Mutations at the interface of a nanobody and a DUF4258 domain-containing protein

The target is a DUF4258 domain-containing protein from Candidatus Woesearchaeota.

Target sequence: MSLRDKILGSEHVRERMEQRNISEKDIDAALNGEEISLDNGSTLRVGEVGDRHPSVVGDDITDYTVFNMTHKELVRYKRKHGAK

Starting nanobody, numbered sequentially along the chain: QVQLQESGGGLVQAGGSLRLSCAASERTSSIYAIGWFRQGPGKEREFAAAITWSGGSTYYADSVKGRFTISRDNDKNTVYLQMNSLKPDDTAVYYCAAGTDRPFPPIEFPSLYDYWGQGTQVTVSS

All structures and binding effects described here are inferred by computation, and none has been observed experimentally.

The first variant, I107E in the nanobody's CDR3, outperforms the starting design in silico and becomes the template. Ile107 has no stable target contact, whereas the glutamate grazes the target's Arg76. Charge complementarity may help, although so faint a contact explains little.

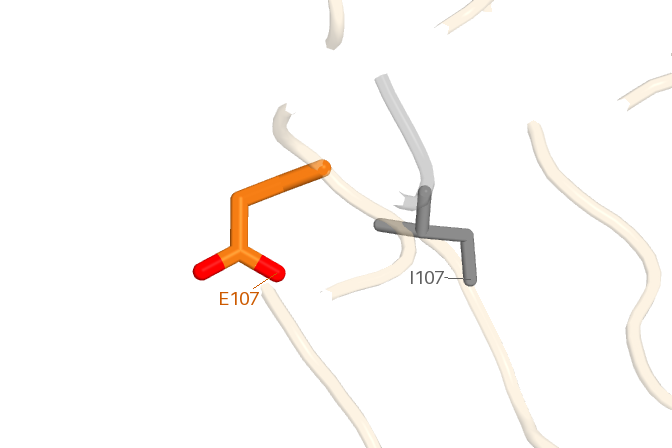
I107E, with the old side chain in gray and the new one in orange; target residues, blue in the close-ups, are too distant to be drawn here. These views use one predicted model apiece and draw its polar contacts as dashes; the text follows the consensus of the predictions, so the two can differ.

L112Y scores below the template and is dropped. This CDR3 leucine rests against the target's Phe67, while tyrosine gives up that contact and only brushes target Arg20. The larger, more polar ring probably fits this hydrophobic spot less well.

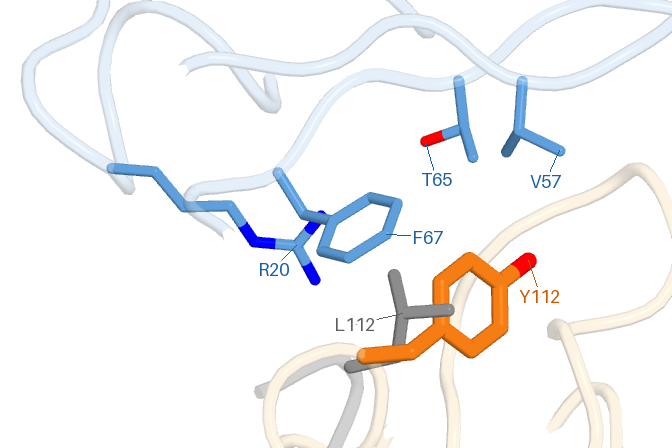
L112Y with target Arg20, Val57, Thr65 and Phe67.

With D114N, also in CDR3, predicted affinity is essentially unchanged, and the template stays. A hydrogen bond replaces the salt bridge to target Arg20, and framework Glu44 gains packing against target Lys72. A neutral polar partner thus appears adequate for Arg20.

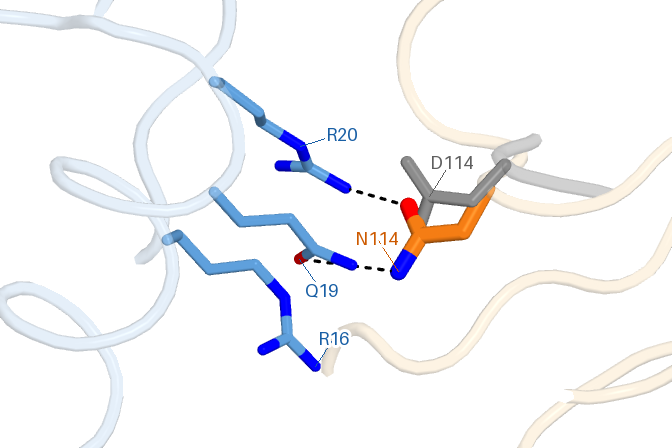
D114N with target Arg16, Gln19 and Arg20.

The CDR3 combination T100Y/D101E/R102Q/P110Y is predicted to impair binding and is set aside. Tyr100 loses the threonine's hydrogen bonds to target Arg16, and Gln102 loses the arginine's hold on target Thr62. Glu101 keeps the salt bridges to target Arg16 and Arg20, but not the hydrogen bonds to His12 and Thr65. Tyr110 adds a backbone hydrogen bond to target Glu73, while the nanobody's Phe104 leaves target Val57. The losses plausibly outweigh the gain, but no single mutation can be blamed.

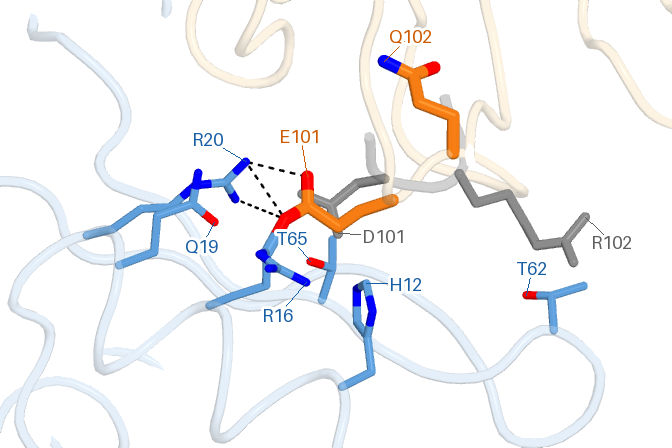
D101E and R102Q with target His12, Arg16, Arg20, Thr62 and Thr65.

T100W/F109Y comes out far behind in the prediction and is discarded. In the template, Thr100 hydrogen-bonds to target Arg16, and CDR3's Phe109 lies against a patch formed by target Leu44, Phe67, Met69 and Tyr77. Both replacements add bulk, but the variant cannot be placed reliably on the target, so its contacts are unknown.

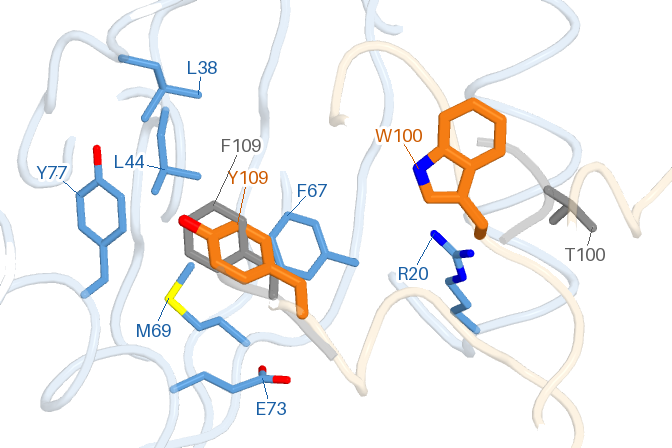
F109Y and T100W with target Arg20, Leu44, Phe67, Met69 and Tyr77.

Predicted affinity decreases sharply with F109S/P110T/S111R/Y115F, and the template is retained. These CDR3 mutations remove the ring from the hydrophobic patch, replace the proline beside target Glu73 and alter a tyrosine that grazes target Gln19. They also substitute a long arginine for Ser111, which hydrogen-bonds to target Glu73 and the backbone of Asn68. No dependable model of the complex emerges to separate these effects.

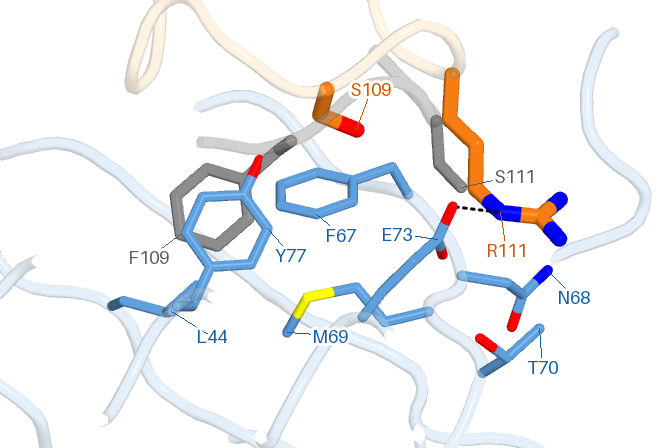
S111R and F109S with target Phe67, Asn68, Met69, Glu73 and Tyr77.

D101S/E108Y/F109L/S111T underperforms by a wide margin in silico and is not kept. It removes the acids that pair with target Arg16 and Arg20 (Asp101) and with target Arg76 and Lys80 (Glu108), shrinks Phe109 and adds a branch to Ser111. Any of these could be costly, and the binding mode is too uncertain to say which.

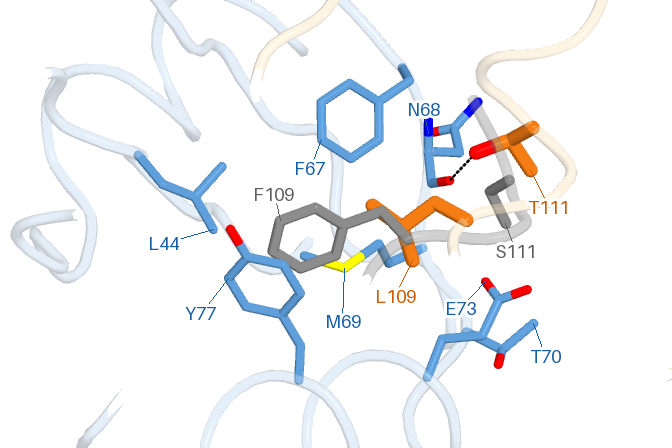
F109L and S111T with target Phe67, Asn68, Met69, Glu73 and Tyr77.

T100G/P103H/F104L/P110E, again within CDR3, is predicted to improve binding and becomes the new template. Pro103 only skims target Asn40, but histidine hydrogen-bonds to Asn40 through its backbone, lies against Val57, Gly58 and Asp63, and hydrogen-bonds to Thr62 and the Asp63 backbone. Leu104 keeps target Val57 and exchanges Leu38 and Asn40 for Phe67. Glu110 donates a backbone hydrogen bond to target Glu73, which proline, lacking an amide hydrogen, cannot do. Meanwhile, Gly100 has no lasting contact, and Asp101 loses its bonds to target His12, Arg16 and Arg20. The histidine's network is an attractive explanation, though its contribution is not isolated.

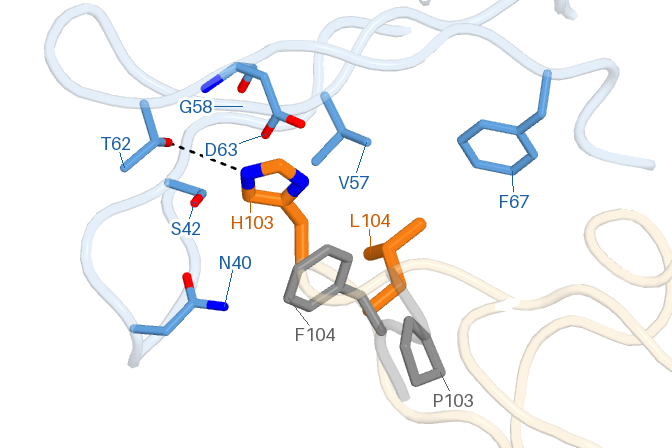
P103H and F104L with target Asn40, Val57, Gly58, Thr62, Asp63 and Phe67, the old binder laid onto the new pose.

D101T/R102D/L104P/D114S scores far below this template and is abandoned. In the template, Asp101 touches target Thr65, Arg102 lies loosely near target Asp63, Leu104 covers target Val57 and Phe67, and Asp114 pairs with target Arg20. An acid near Asp63 or a proline constraining the loop could be disruptive, but no trustworthy pose is available to test either idea.

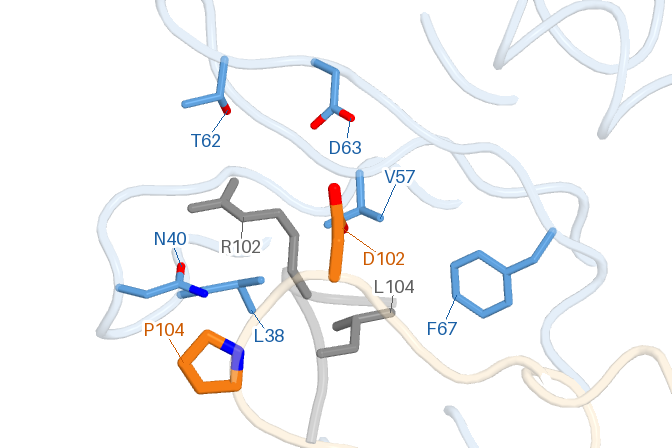
R102D and L104P with target Val57, Thr62, Asp63 and Phe67, the variant laid onto the earlier design's pose.

I34V in CDR1 comes out level in the prediction and is not adopted. Neither side chain engages the target consistently, so trimming a methyl group here understandably matters little.

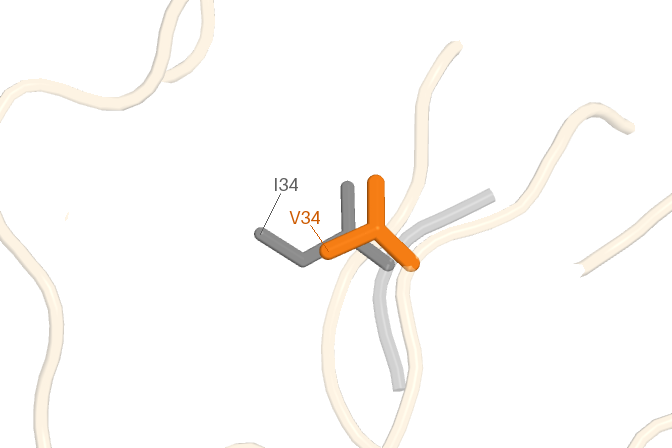
I34V, with no target residue near enough to be drawn.

With R102S/L104F, predicted affinity increases greatly, and this variant takes over as the template. Ser102 gives up the arginine's marginal contacts. The restored Phe104 keeps target Val57 and Phe67 and also reaches Leu38, Leu44 and Tyr77. Elsewhere, the nanobody's Glu44 gains packing against target Lys72, and Glu108 a backbone hydrogen bond to target Arg76. Fuller coverage of the hydrophobic strand surface is the likely cause, although the serine may contribute.

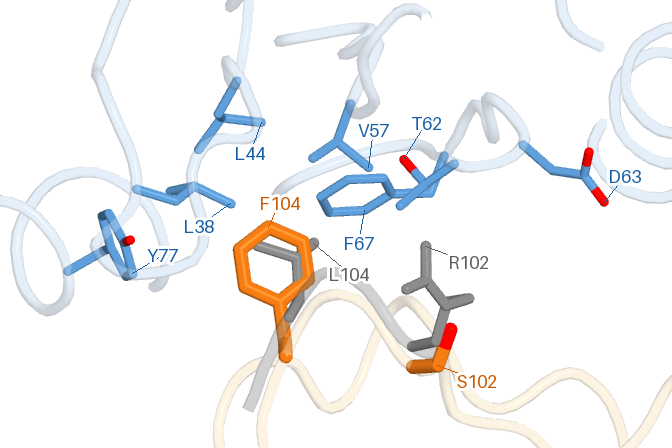
L104F and R102S with target Leu38, Leu44, Val57, Asp63, Phe67 and Tyr77.

S111E is predicted to impair binding severely and is dropped. Serine hydrogen-bonds to target Glu73 and the Asn68 backbone, whereas glutamate merely rests against Asn68 and brings a negative charge close to Glu73. The nanobody's Glu110 also loses its bond to Glu73. Repulsion and broken hydrogen bonds probably overwhelm a new salt bridge between Glu108 and target Arg76.

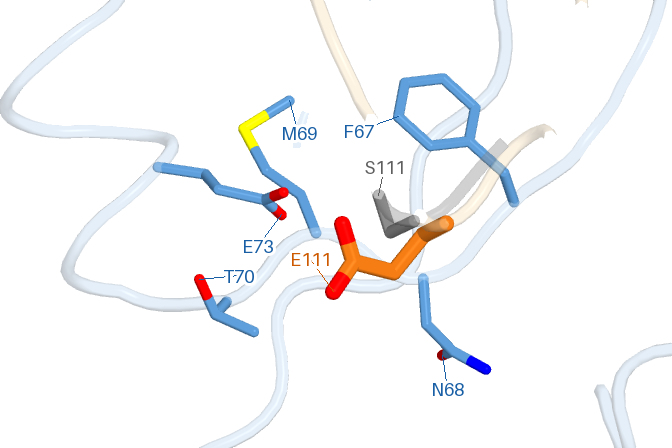
S111E with target Phe67, Asn68, Thr70 and Glu73.

F109S alone comes out far behind in the prediction, leaving the template in place. Phenylalanine spans target Phe67, Met69, Glu73 and Tyr77, while serine retains only the Phe67 packing and a hydrogen bond to Glu73. The effect spreads along the nanobody's loop: Phe104 shifts from target Val57 to Met69, Glu110 comes close to the like charge of Glu73, and Ser111 and Tyr115 lose hydrogen bonds. The ring therefore seems to position its neighbors as well as cover the patch.

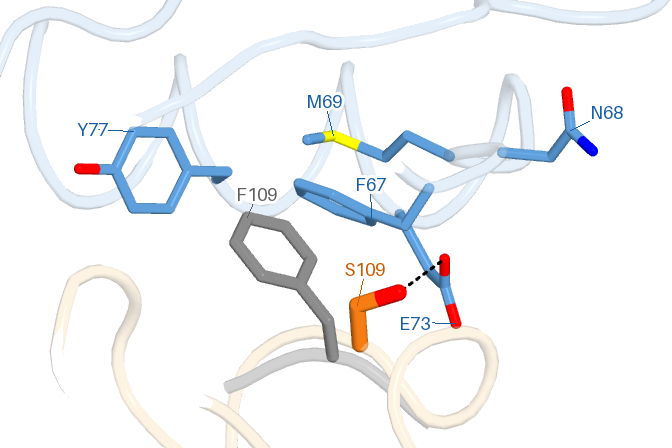
F109S with target Phe67, Met69, Glu73 and Tyr77.

F109Y, now on its own, underperforms heavily in silico and is also discarded. Tyrosine touches the same target residues as phenylalanine, and the only contact lost is between the nanobody's Phe104 and target Tyr77. That hardly accounts for so large a decline. The hydroxyl may be poorly accommodated in these largely nonpolar surroundings.

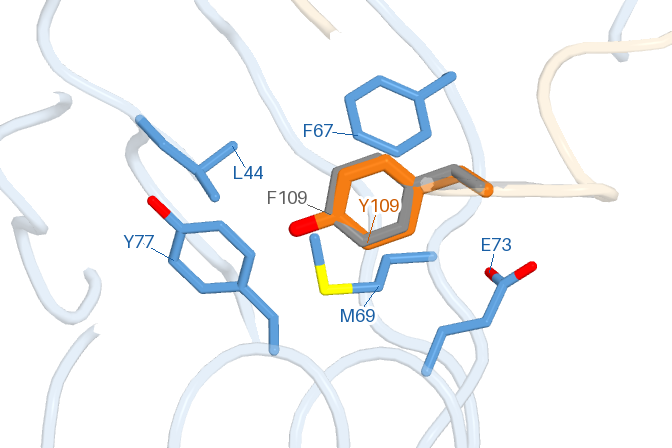
F109Y with target Leu44, Phe67, Met69, Glu73 and Tyr77.

S29D in CDR1 scores about the same as the template, which is retained. Neither residue has a persistent target contact, and the loss of the backbone hydrogen bond from His103 to target Asn40 carries no evident cost.

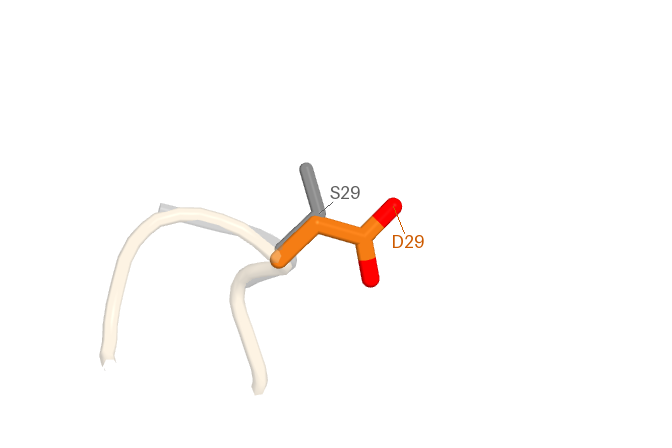
S29D, with no target residue close enough to be drawn.

Predicted affinity decreases steeply with F104A/F109N, which is not carried forward. Ala104 retains only target Phe67, and Asn109 loses Phe67 while still touching Met69, Glu73 and Tyr77. The nanobody's Glu44 and Glu108 also lose contacts. New bonds from Gly100 and Asp101 to target Arg16, and from Asp101 to His12, apparently cannot compensate for removing both rings.

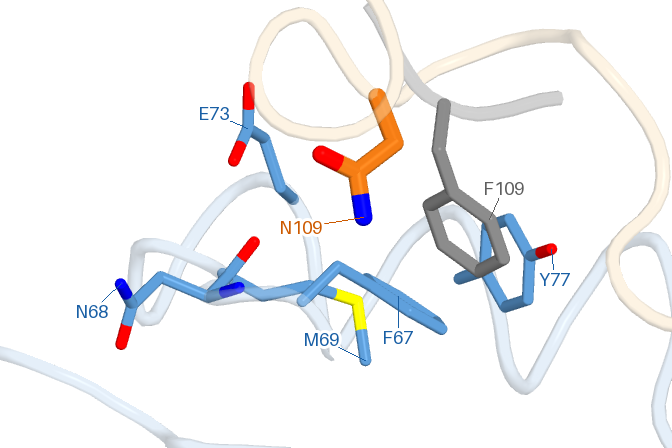
F109N with target Phe67, Met69, Glu73 and Tyr77.

F109V/D114E scores far below the template and is set aside. Glu114 preserves the salt bridge to target Arg20, but Val109, while touching target Phe67 and Met69, no longer reaches Glu73 or Tyr77. The nanobody's Glu108, Ser111 and Tyr115 lose hydrogen bonds as well. The smaller side chain at 109 is the likelier cause, given the other substitutions there, although the two mutations are not separated.

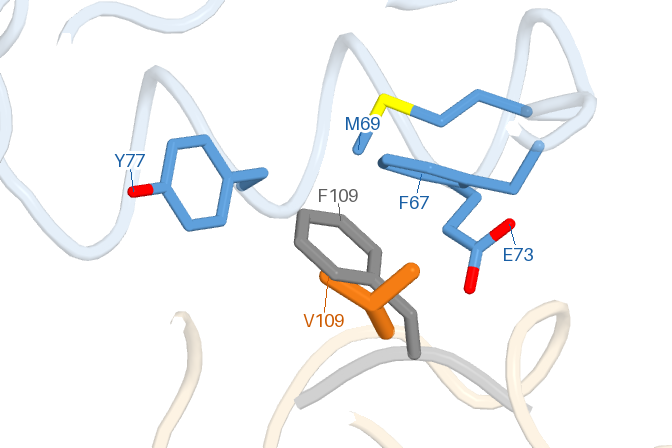
F109V with target Phe67, Met69, Glu73 and Tyr77.

The best design overall is the template established by R102S/L104F. It carries T100G/R102S/P103H/I107E/P110E relative to the start, far outperforms the starting nanobody in silico, and has a confidently predicted interface.

Final sequence: QVQLQESGGGLVQAGGSLRLSCAASERTSSIYAIGWFRQGPGKEREFAAAITWSGGSTYYADSVKGRFTISRDNDKNTVYLQMNSLKPDDTAVYYCAAGGDSHFPPEEFESLYDYWGQGTQVTVSS

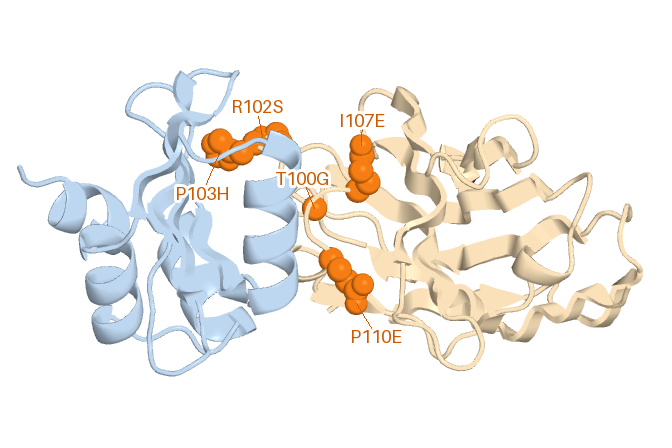
The final complex, with the target in pale blue, the nanobody in pale orange and the side chains that differ from the start as orange spheres.

For this target, the predictions favor a CDR3 that lays phenylalanines at positions 104 and 109 over the surface formed by target Leu38, Leu44, Val57, Phe67, Met69 and Tyr77, with Leu112 beside Phe67. Around this core, they favor a small hydrogen-bonding serine at 111 and a backbone amide at 110, both facing target Glu73. Histidine at 103 appears well suited to the target's Thr62 and Asp63 loop. Nanobody acids at 44, 108 and 114 complement target Lys72, Lys80 and Arg20, respectively, although asparagine serves about as well at 114. The changes to avoid, by these predictions, are a smaller or more polar residue at 109 (even tyrosine), a negative charge at 111, tyrosine at 112 and, probably, a small side chain at 104.